Biochemist: The starting design is a nanobody against the pyocin activator protein PrtN from Acinetobacter.

The target sequence: MNHLNTIDYLFLQFRSIHIKLEDIRTVYYSHLCPEKMKEKARQQQLPFTCFRIDEGSQKGHFFVEIHELARAIDEIYLKNHQSFKSAVQKSTKPKE

The nanobody sequence: EVQLVESGGGLVQAGGSLRLSCVASGITSDLILLAWYRQPPGNERDWVATIIFGIPYYADSVKGRFTVSRDNAKNTLYLQMNSLEPEDTATYYCWDYNNNIWGQGTLVTVSS

Structure prediction before any mutation:
Amino acid sequence: MNHLNTIDYLFLQFRSIHIKLEDIRTVYYSHLCPEKMKEKARQQQLPFTCFRIDEGSQKGHFFVEIHELARAIDEIYLKNHQSFKSAVQKSTKPKE
Amino acid sequence: EVQLVESGGGLVQAGGSLRLSCVASGITSDLILLAWYRQPPGNERDWVATIIFGIPYYADSVKGRFTVSRDNAKNTLYLQMNSLEPEDTATYYCWDYNNNIWGQGTLVTVSS
Repeated sequence: MNHLNTIDYLFLQFRSIHIKLEDIRTVYYSHLCPEKMKEKARQQQLPFTCFRIDEGSQKGHFFVEIHELARAIDEIYLKNHQSFKSAVQKSTKPKE
Repeated sequence: EVQLVESGGGLVQAGGSLRLSCVASGITSDLILLAWYRQPPGNERDWVATIIFGIPYYADSVKGRFTVSRDNAKNTLYLQMNSLEPEDTATYYCWDYNNNIWGQGTLVTVSS
């Protein structure tokens, strides 16, 4: 209870509990065009799960639910942290 | 090929502030994950801070004193260091998770 959590930071950034994939793209994947970003979402090539709201058209936008995005970000952090610890320990263990 | 260049280090008195920068170039990955580490003289590299999608993570020893931020348009990672203590003396490194690449480091010396 004593710290802002990942969801709090995400809500401050995106102001929604269902975040449009395009809003994530413009901030963090601006080097990808919208169609490439959607293709990655379809192929499950993003670190978070996306969904579409089917409005009876082929133009459905992808969304990410805020708890799923938060889970994915925390997982990215933990994976990176663990991977580096292993590499550093192998290269910087006490030298005799 | 990705290259990381740190800058902003120097000599500062205890209680002072410094702002470090890490500029990433040659980026080809979809998402660049960068972190700050530091290596005190004669010691191992220790994690300092990471920021992912605007979410900061800090080592306990720097919470409340250091602020990590990122300018995604410039692929630049910043570390604002306030209330510096002699124990913060170290070479500060930027690290790229995706490519497992380190910068050359920037030295921060905090005198009492």

How does it sit?

Structural biologist: The complexes are computer models, so every structure and binding outcome is predicted rather than measured. Binder CDR2 residues I52, F53 and I55 gather around target I73, while binder Y57 hydrogen-bonds to target D74. CDR1 meets the target's Y29 to H31 loop, and CDR3 and the framework lie along the target helix bearing Y77, N80 and F84.

Biochemist: Binder Y97, in CDR3, rests against target N80. Would Y97Q be a step backward?

Structural biologist: No, a predicted step forward. Glutamine keeps that contact and adds a hydrogen bond to target N80, so an amide may suit this polar neighbour better than a ring. This candidate becomes the template for further mutations.

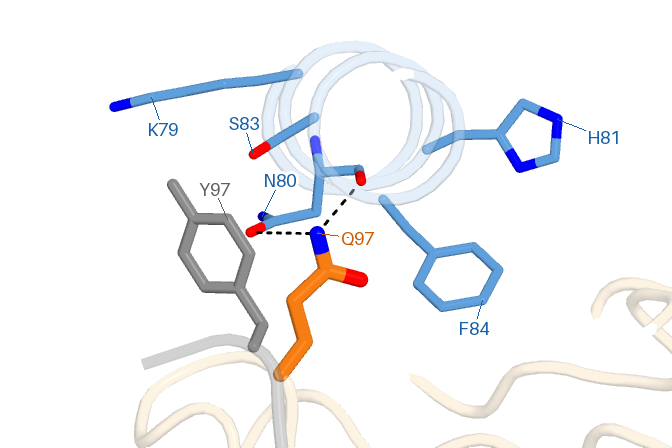
Y97Q beside target N80 and F84, with the old side chain gray, the new one orange and target residues blue. Here and below, any dashes link polar atoms that lie close in one sampled model; the text counts only contacts that most of the models share.

Biochemist: Neither binder T50 in CDR2 nor N99 in CDR3 touches the target consistently. Can T50Y+N99S be regarded as beneficial?

Structural biologist: Yes, predicted binding improves, and both mutations enter the template. Binder Y50 lies against target Y77, N80 and H81 and hydrogen-bonds to the N80 backbone, although binder Q97 loses its hydrogen bond. Binder S99 makes no lasting contact. The tyrosine probably fills space that threonine cannot reach, but this pair doesn't isolate its effect.

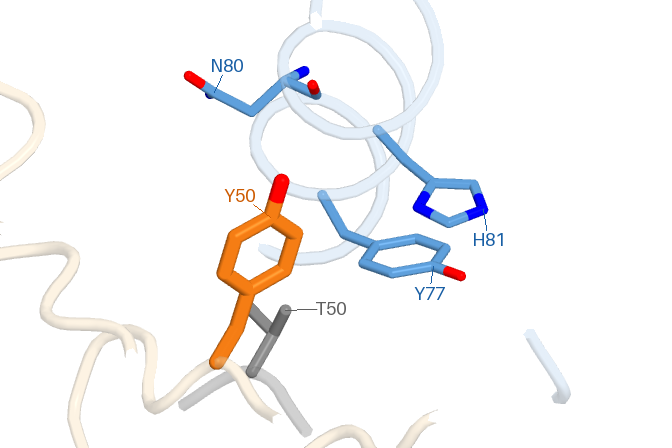
T50Y beside target Y77, N80 and H81.

Biochemist: Binder L33 in CDR1 now touches target N80, and binder P56 in CDR2 touches target Y9. True or false: L33M+P56H binds less tightly than the template.

Structural biologist: True, far less tightly by prediction. No reliable pose emerges, so there are no new contacts to interpret. Losing proline may loosen CDR2, but either mutation could be responsible.

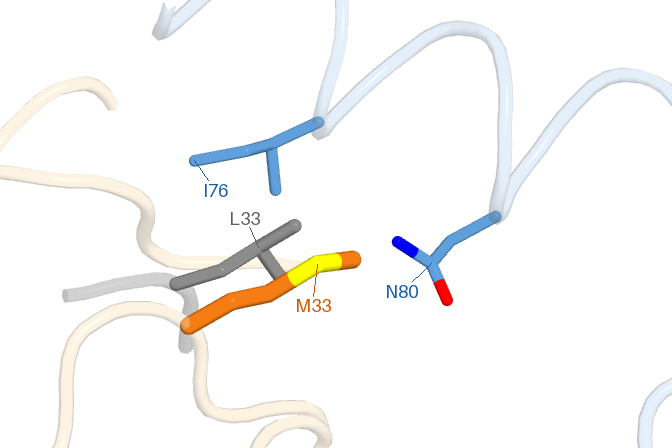
L33M near target I76 and N80.

Biochemist: Binder L31 shares a backbone hydrogen bond with target Y28, and binder Y50 sits against target Y77, N80 and H81. What's the verdict on L31W+Y50I?

Structural biologist: Unfavourable, with much weaker predicted binding. Binder W31 only grazes target Y28, and binder I50 touches target F84 in place of the tyrosine's three partners. Weakening two separate patches plausibly explains the drop.

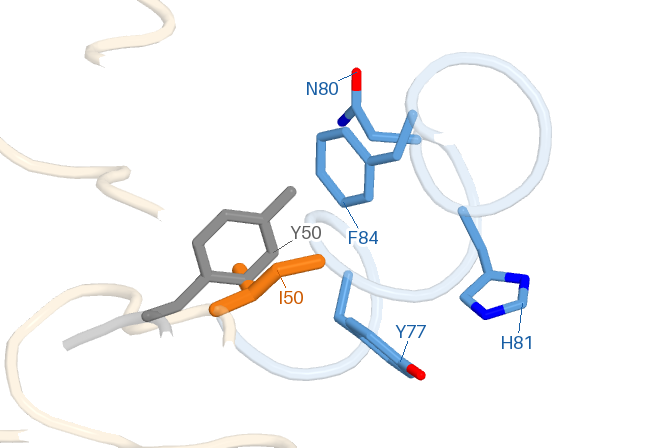
Y50I with target Y77, N80, H81 and F84.

Biochemist: Binder D30 contacts target Y29 and hydrogen-bonds to target H31, next to binder L31's bond with target Y28. Would D30F+L31W be a step backward?

Structural biologist: Yes, modelled binding worsens sharply. Binder F30 still touches target Y29 and H31 but offers no hydrogen bond, and binder W31 again hardly meets target Y28. Two large rings may fit poorly where polar bonds position the loop.

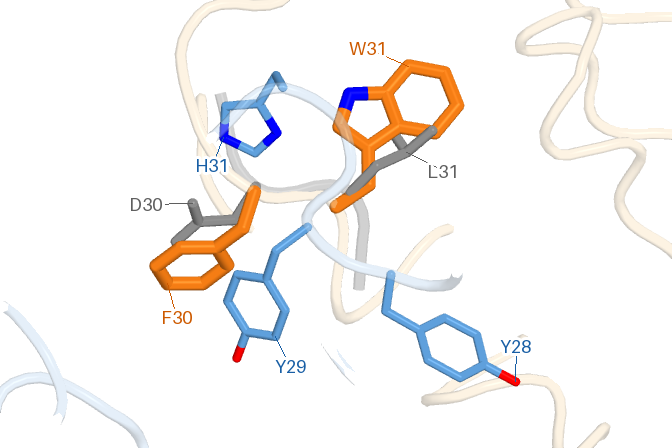
D30F+L31W beside target Y28, Y29 and H31.

Biochemist: Binder Y57 touches target M1, I73 and Y77 and bonds to D74, while binder N100 in CDR3 has no regular partner. Is Y57W+N100L beneficial?

Structural biologist: No, it is predicted to be detrimental. Tryptophan keeps target I73 and Y77 but loses the D74 bond, and three backbone hydrogen bonds disappear elsewhere. That suggests a role for the tyrosine hydroxyl, though N100L could contribute.

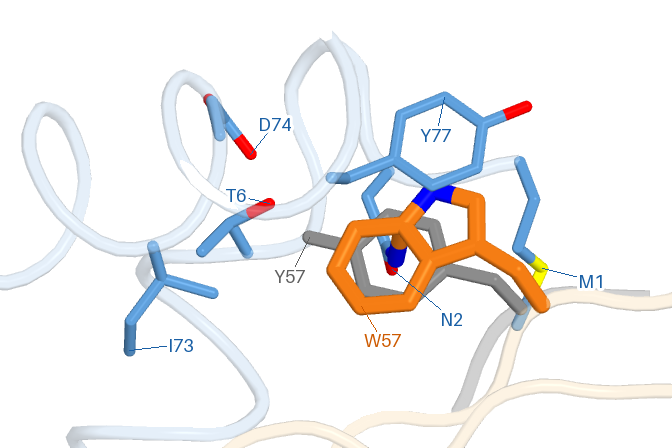
Y57W with target M1, I73, D74 and Y77.

Biochemist: Binder T28 in CDR1 just brushes target H31. Binder F53 nestles among target I24, Y28, Y29, F48 and I73, its backbone bonding to target Q13 and Y28. True or false: T28H+F53A binds less tightly.

Structural biologist: True, the predicted loss is large, and the binder's placement is uncertain. Alanine would leave that hydrophobic pocket mostly empty, which seems the likelier cause of the two.

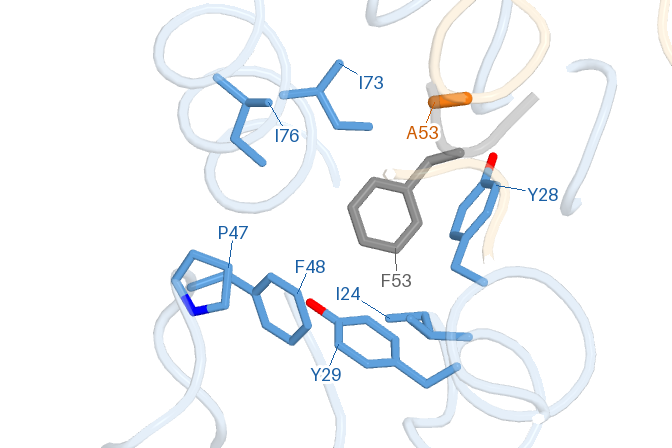
F53A among target I24, Y28, Y29, F48 and I73.

Biochemist: Binder G54 in CDR2 bonds through its backbone to target Y28, and binder N100 still has no steady partner. What's the verdict on G54E+N100D?

Structural biologist: Neutral, with predicted binding about unchanged. Binder E54 touches and hydrogen-bonds to target Y28, while binder D100 stays unengaged. Binder S29 and F53 lose their backbone bonds, so gains and losses may cancel. Neither mutation is kept.

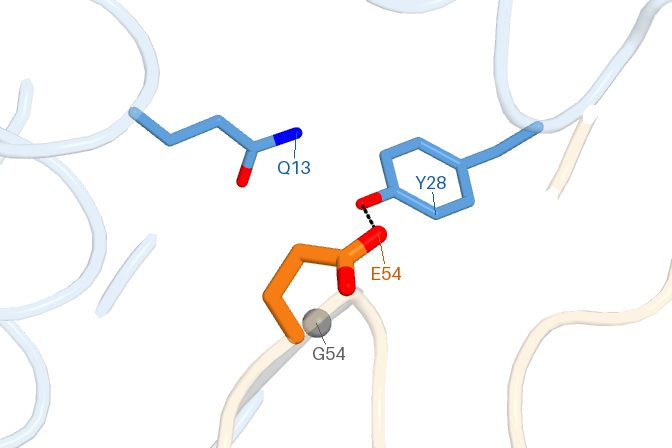
G54E near target Q13 and Y28.

Biochemist: In CDR1, binder S29 makes a backbone bond to target H31, and binder L33 leans on target N80. Would S29T+L33S set the binder back?

Structural biologist: Yes, a long way in the prediction. Binder T29 keeps its bond and S33 gains one to target N80, but binder L31, Y50 and F53 each lose a bond while other contacts form. Those exchanges don't clearly explain so large a drop; leucine's bulk may matter.

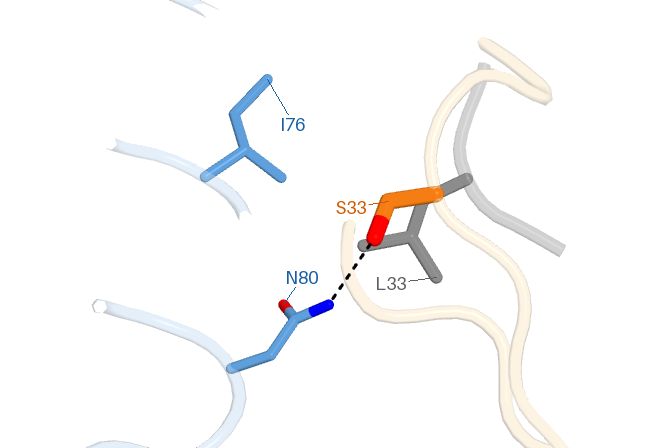
L33S beside target I76 and N80.

Biochemist: Binder I55 in CDR2 fits against target T6, Y9, L10 and I73, and binder L33 against target N80. Can L33N+I55Y count as beneficial?

Structural biologist: No, it is computed to be strongly detrimental, with no dependable pose. Tyrosine may be too big for the isoleucine's niche, or asparagine too polar to replace leucine.

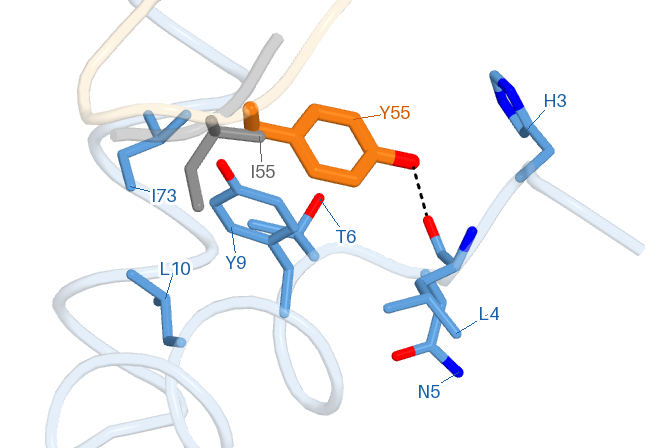
I55Y among target T6, Y9, L10 and I73.

Biochemist: Binder S29 bonds to target H31, and binder Y57 meets target M1, I73, D74 and Y77. True or false: S29T+Y57P weakens binding.

Structural biologist: True, predicted binding is far weaker, and the model settles on no convincing arrangement. Proline removes both ring and hydroxyl and restricts the backbone, a plausible cause, although S29T cannot be cleared.

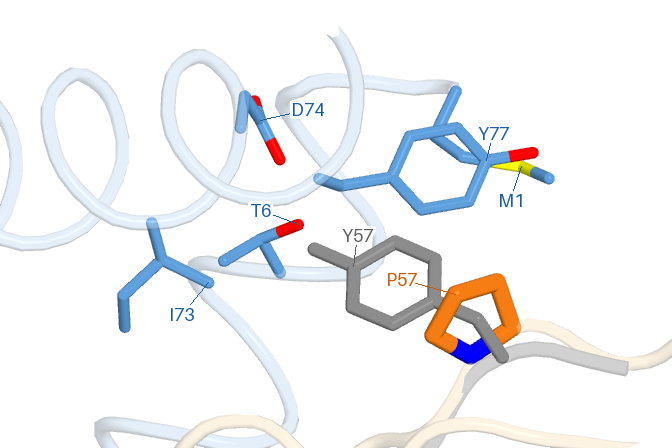
Y57P laid onto the earlier design's pose, near target I73, D74 and Y77.

Biochemist: Binder F53 occupies the pocket of target I24, Y28, Y29, F48 and I73, while binder N98 in CDR3 has no stable contact. What's the verdict on F53M+N98D?

Structural biologist: Favourable: predicted binding improves, and this becomes the template. Binder M53 keeps target I24, Y28 and I73 and the backbone bond to Q13. It reaches target L69 while giving up Y29, F48 and the bond to Y28. A flexible hydrophobic chain may fit the pocket better, though binder D98, still without a partner, could help indirectly.

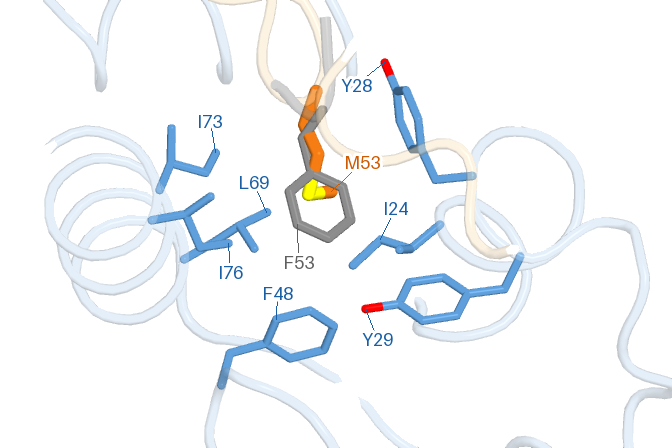
F53M among target I24, Y28, F48, L69 and I73.

Biochemist: In this template, binder Y57 lies on target Y77 and hydrogen-bonds to D74. Would Y57K be a step backward?

Structural biologist: Yes, expected binding falls steeply, and no trustworthy pose remains. Lysine could in principle pair with target D74, but a positive charge apparently cannot replace the ring and hydroxyl. Here the effect belongs to one mutation.

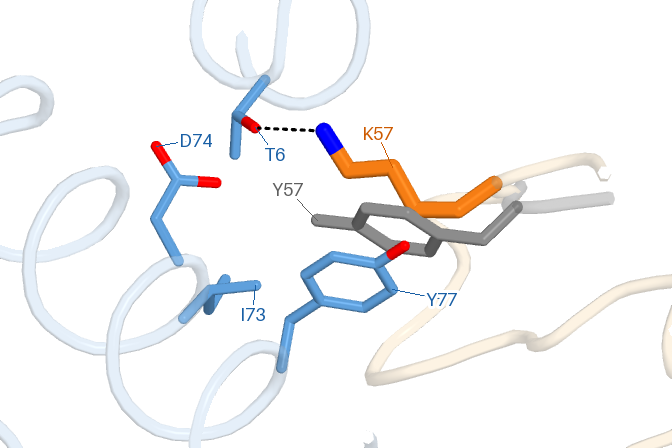
Y57K near target D74 and Y77.

Biochemist: Binder I27 in CDR1 skims target S30 and H31, and binder Y57 holds target D74 and Y77. Does I27F+Y57L benefit engagement?

Structural biologist: No, it is predicted to be very detrimental, leaving the pose unresolved. Leucine is hydrophobic but has no ring or hydroxyl, which again fits a need for tyrosine. The share due to I27F is unknown.

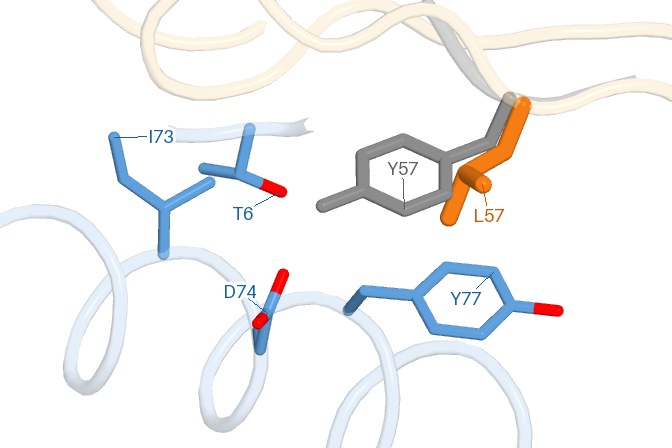
Y57L laid onto the earlier design's pose, near target D74 and Y77.

Biochemist: Binder S29 bonds to target H31, and binder Y50 spans target Y77, N80 and H81. True or false: S29F+Y50T binds less tightly than the template.

Structural biologist: True, by a wide predicted margin. The restored threonine has no steady contact, binder F29 scarcely reaches target H31, and binder L31 and R70 lose their bonds to the target backbone. This supports the value of tyrosine at binder position 50, although CDR1 is disturbed too.

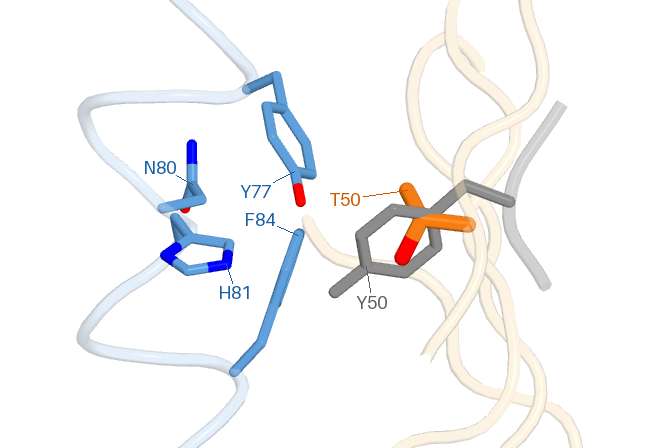
Y50T with target Y77, N80, H81 and F84.

Biochemist: With binder S29 bonded to target H31 and binder P56 against target Y9, what's the verdict on S29H+P56F?

Structural biologist: Unfavourable, with far weaker computed binding and no pose firm enough to read. Both positions receive larger rings, so crowding or a changed loop shape is possible.

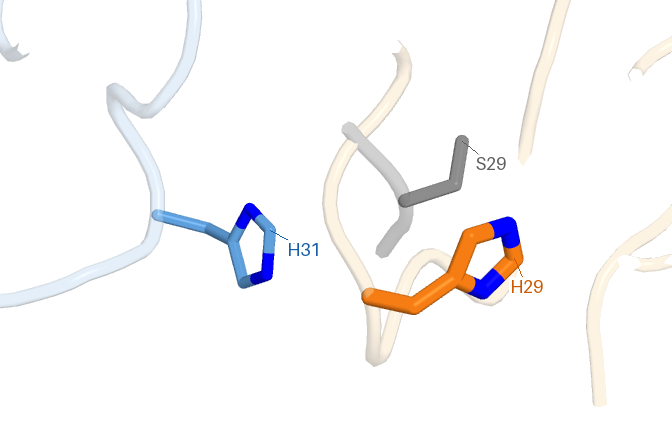
S29H beside target H31.

Biochemist: Binder S29 and L31 make backbone bonds to target H31 and Y28, respectively. Would S29D+L31N be a step backward?

Structural biologist: Yes, a large one in the model. Binder D29 touches target Y28 and Y29 and hydrogen-bonds to S30, but binder N31 disengages, and binder R70 loses its bond to target V27. CDR1 seems to shift into a less useful position despite the new bonds.

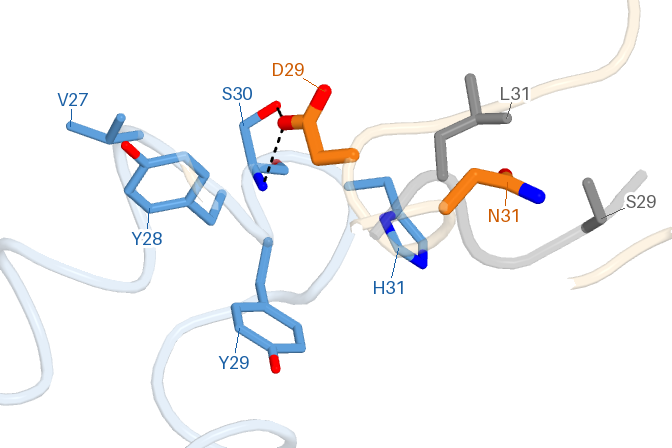
S29D+L31N near target V27 through H31, with the old binder laid onto the new pose.

Biochemist: Binder P56 rests on target Y9. Can P56W alone be regarded as beneficial?

Structural biologist: No, it is highly detrimental in the prediction, and the binder has no well-defined placement. Proline's compact ring probably shapes CDR2 between binder I55 and Y57 in a way tryptophan cannot.

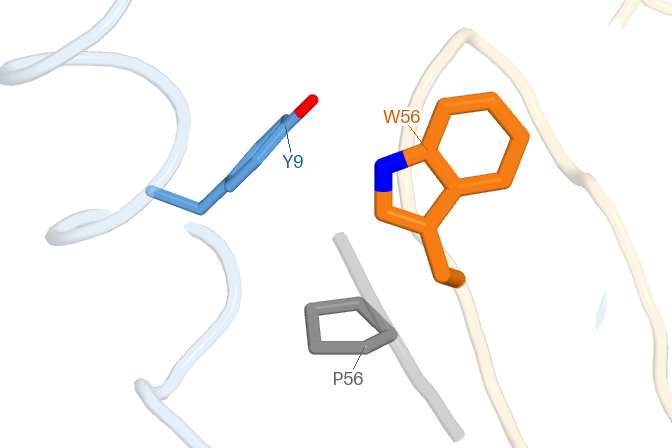
P56W beside target Y9.

Biochemist: Binder M53 contacts target I24, Y28, L69 and I73, and binder P56 meets target Y9. True or false: M53F+P56K binds less tightly.

Structural biologist: True, modelled binding is much weaker, with no credible pose. Phenylalanine is accommodated in earlier templates, so suspicion falls mainly on losing the proline.

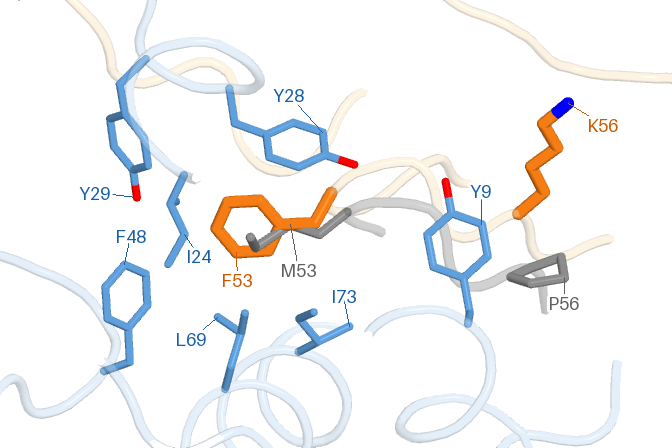
M53F+P56K with target Y9, I24, Y28, L69 and I73.

Biochemist: Which candidate is best overall?

Structural biologist: The one carrying T50Y+F53M+Y97Q+N98D+N99S. It is predicted to bind far better than the starting design, with a confidently modelled interface.

Its sequence: EVQLVESGGGLVQAGGSLRLSCVASGITSDLILLAWYRQPPGNERDWVAYIIMGIPYYADSVKGRFTVSRDNAKNTLYLQMNSLEPEDTATYYCWDQDSNIWGQGTLVTVSS

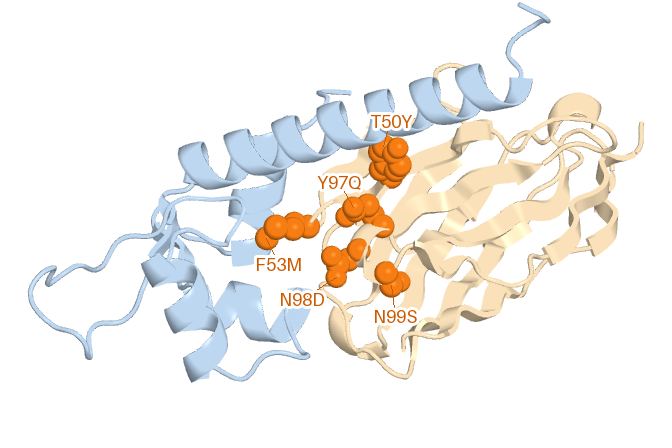
The final complex, with the target pale blue, the binder pale orange and side chains that differ from the start as orange spheres.

Biochemist: So what does this target want from a binder?

Structural biologist: The predictions favour an interface built around CDR2. On the binder, that means tyrosine at 50 against target Y77, N80 and H81, a sizeable hydrophobic residue such as methionine at 53, and isoleucines at 52 and 55 around target I73. Single mutations make the clearest case for keeping binder P56 against target Y9, and binder Y57 with its ring on target Y77 and its hydroxyl available to D74.

Around that core, they favour binder Q97 and L33 beside target N80, and binder S29, D30 and L31 hydrogen-bonded to target H31 and Y28. They argue against bulky rings in that CDR1 stretch, emptying the hydrophobic pocket, or trading packing for an extra hydrogen bond at binder position 33, though those warnings rest on paired mutations.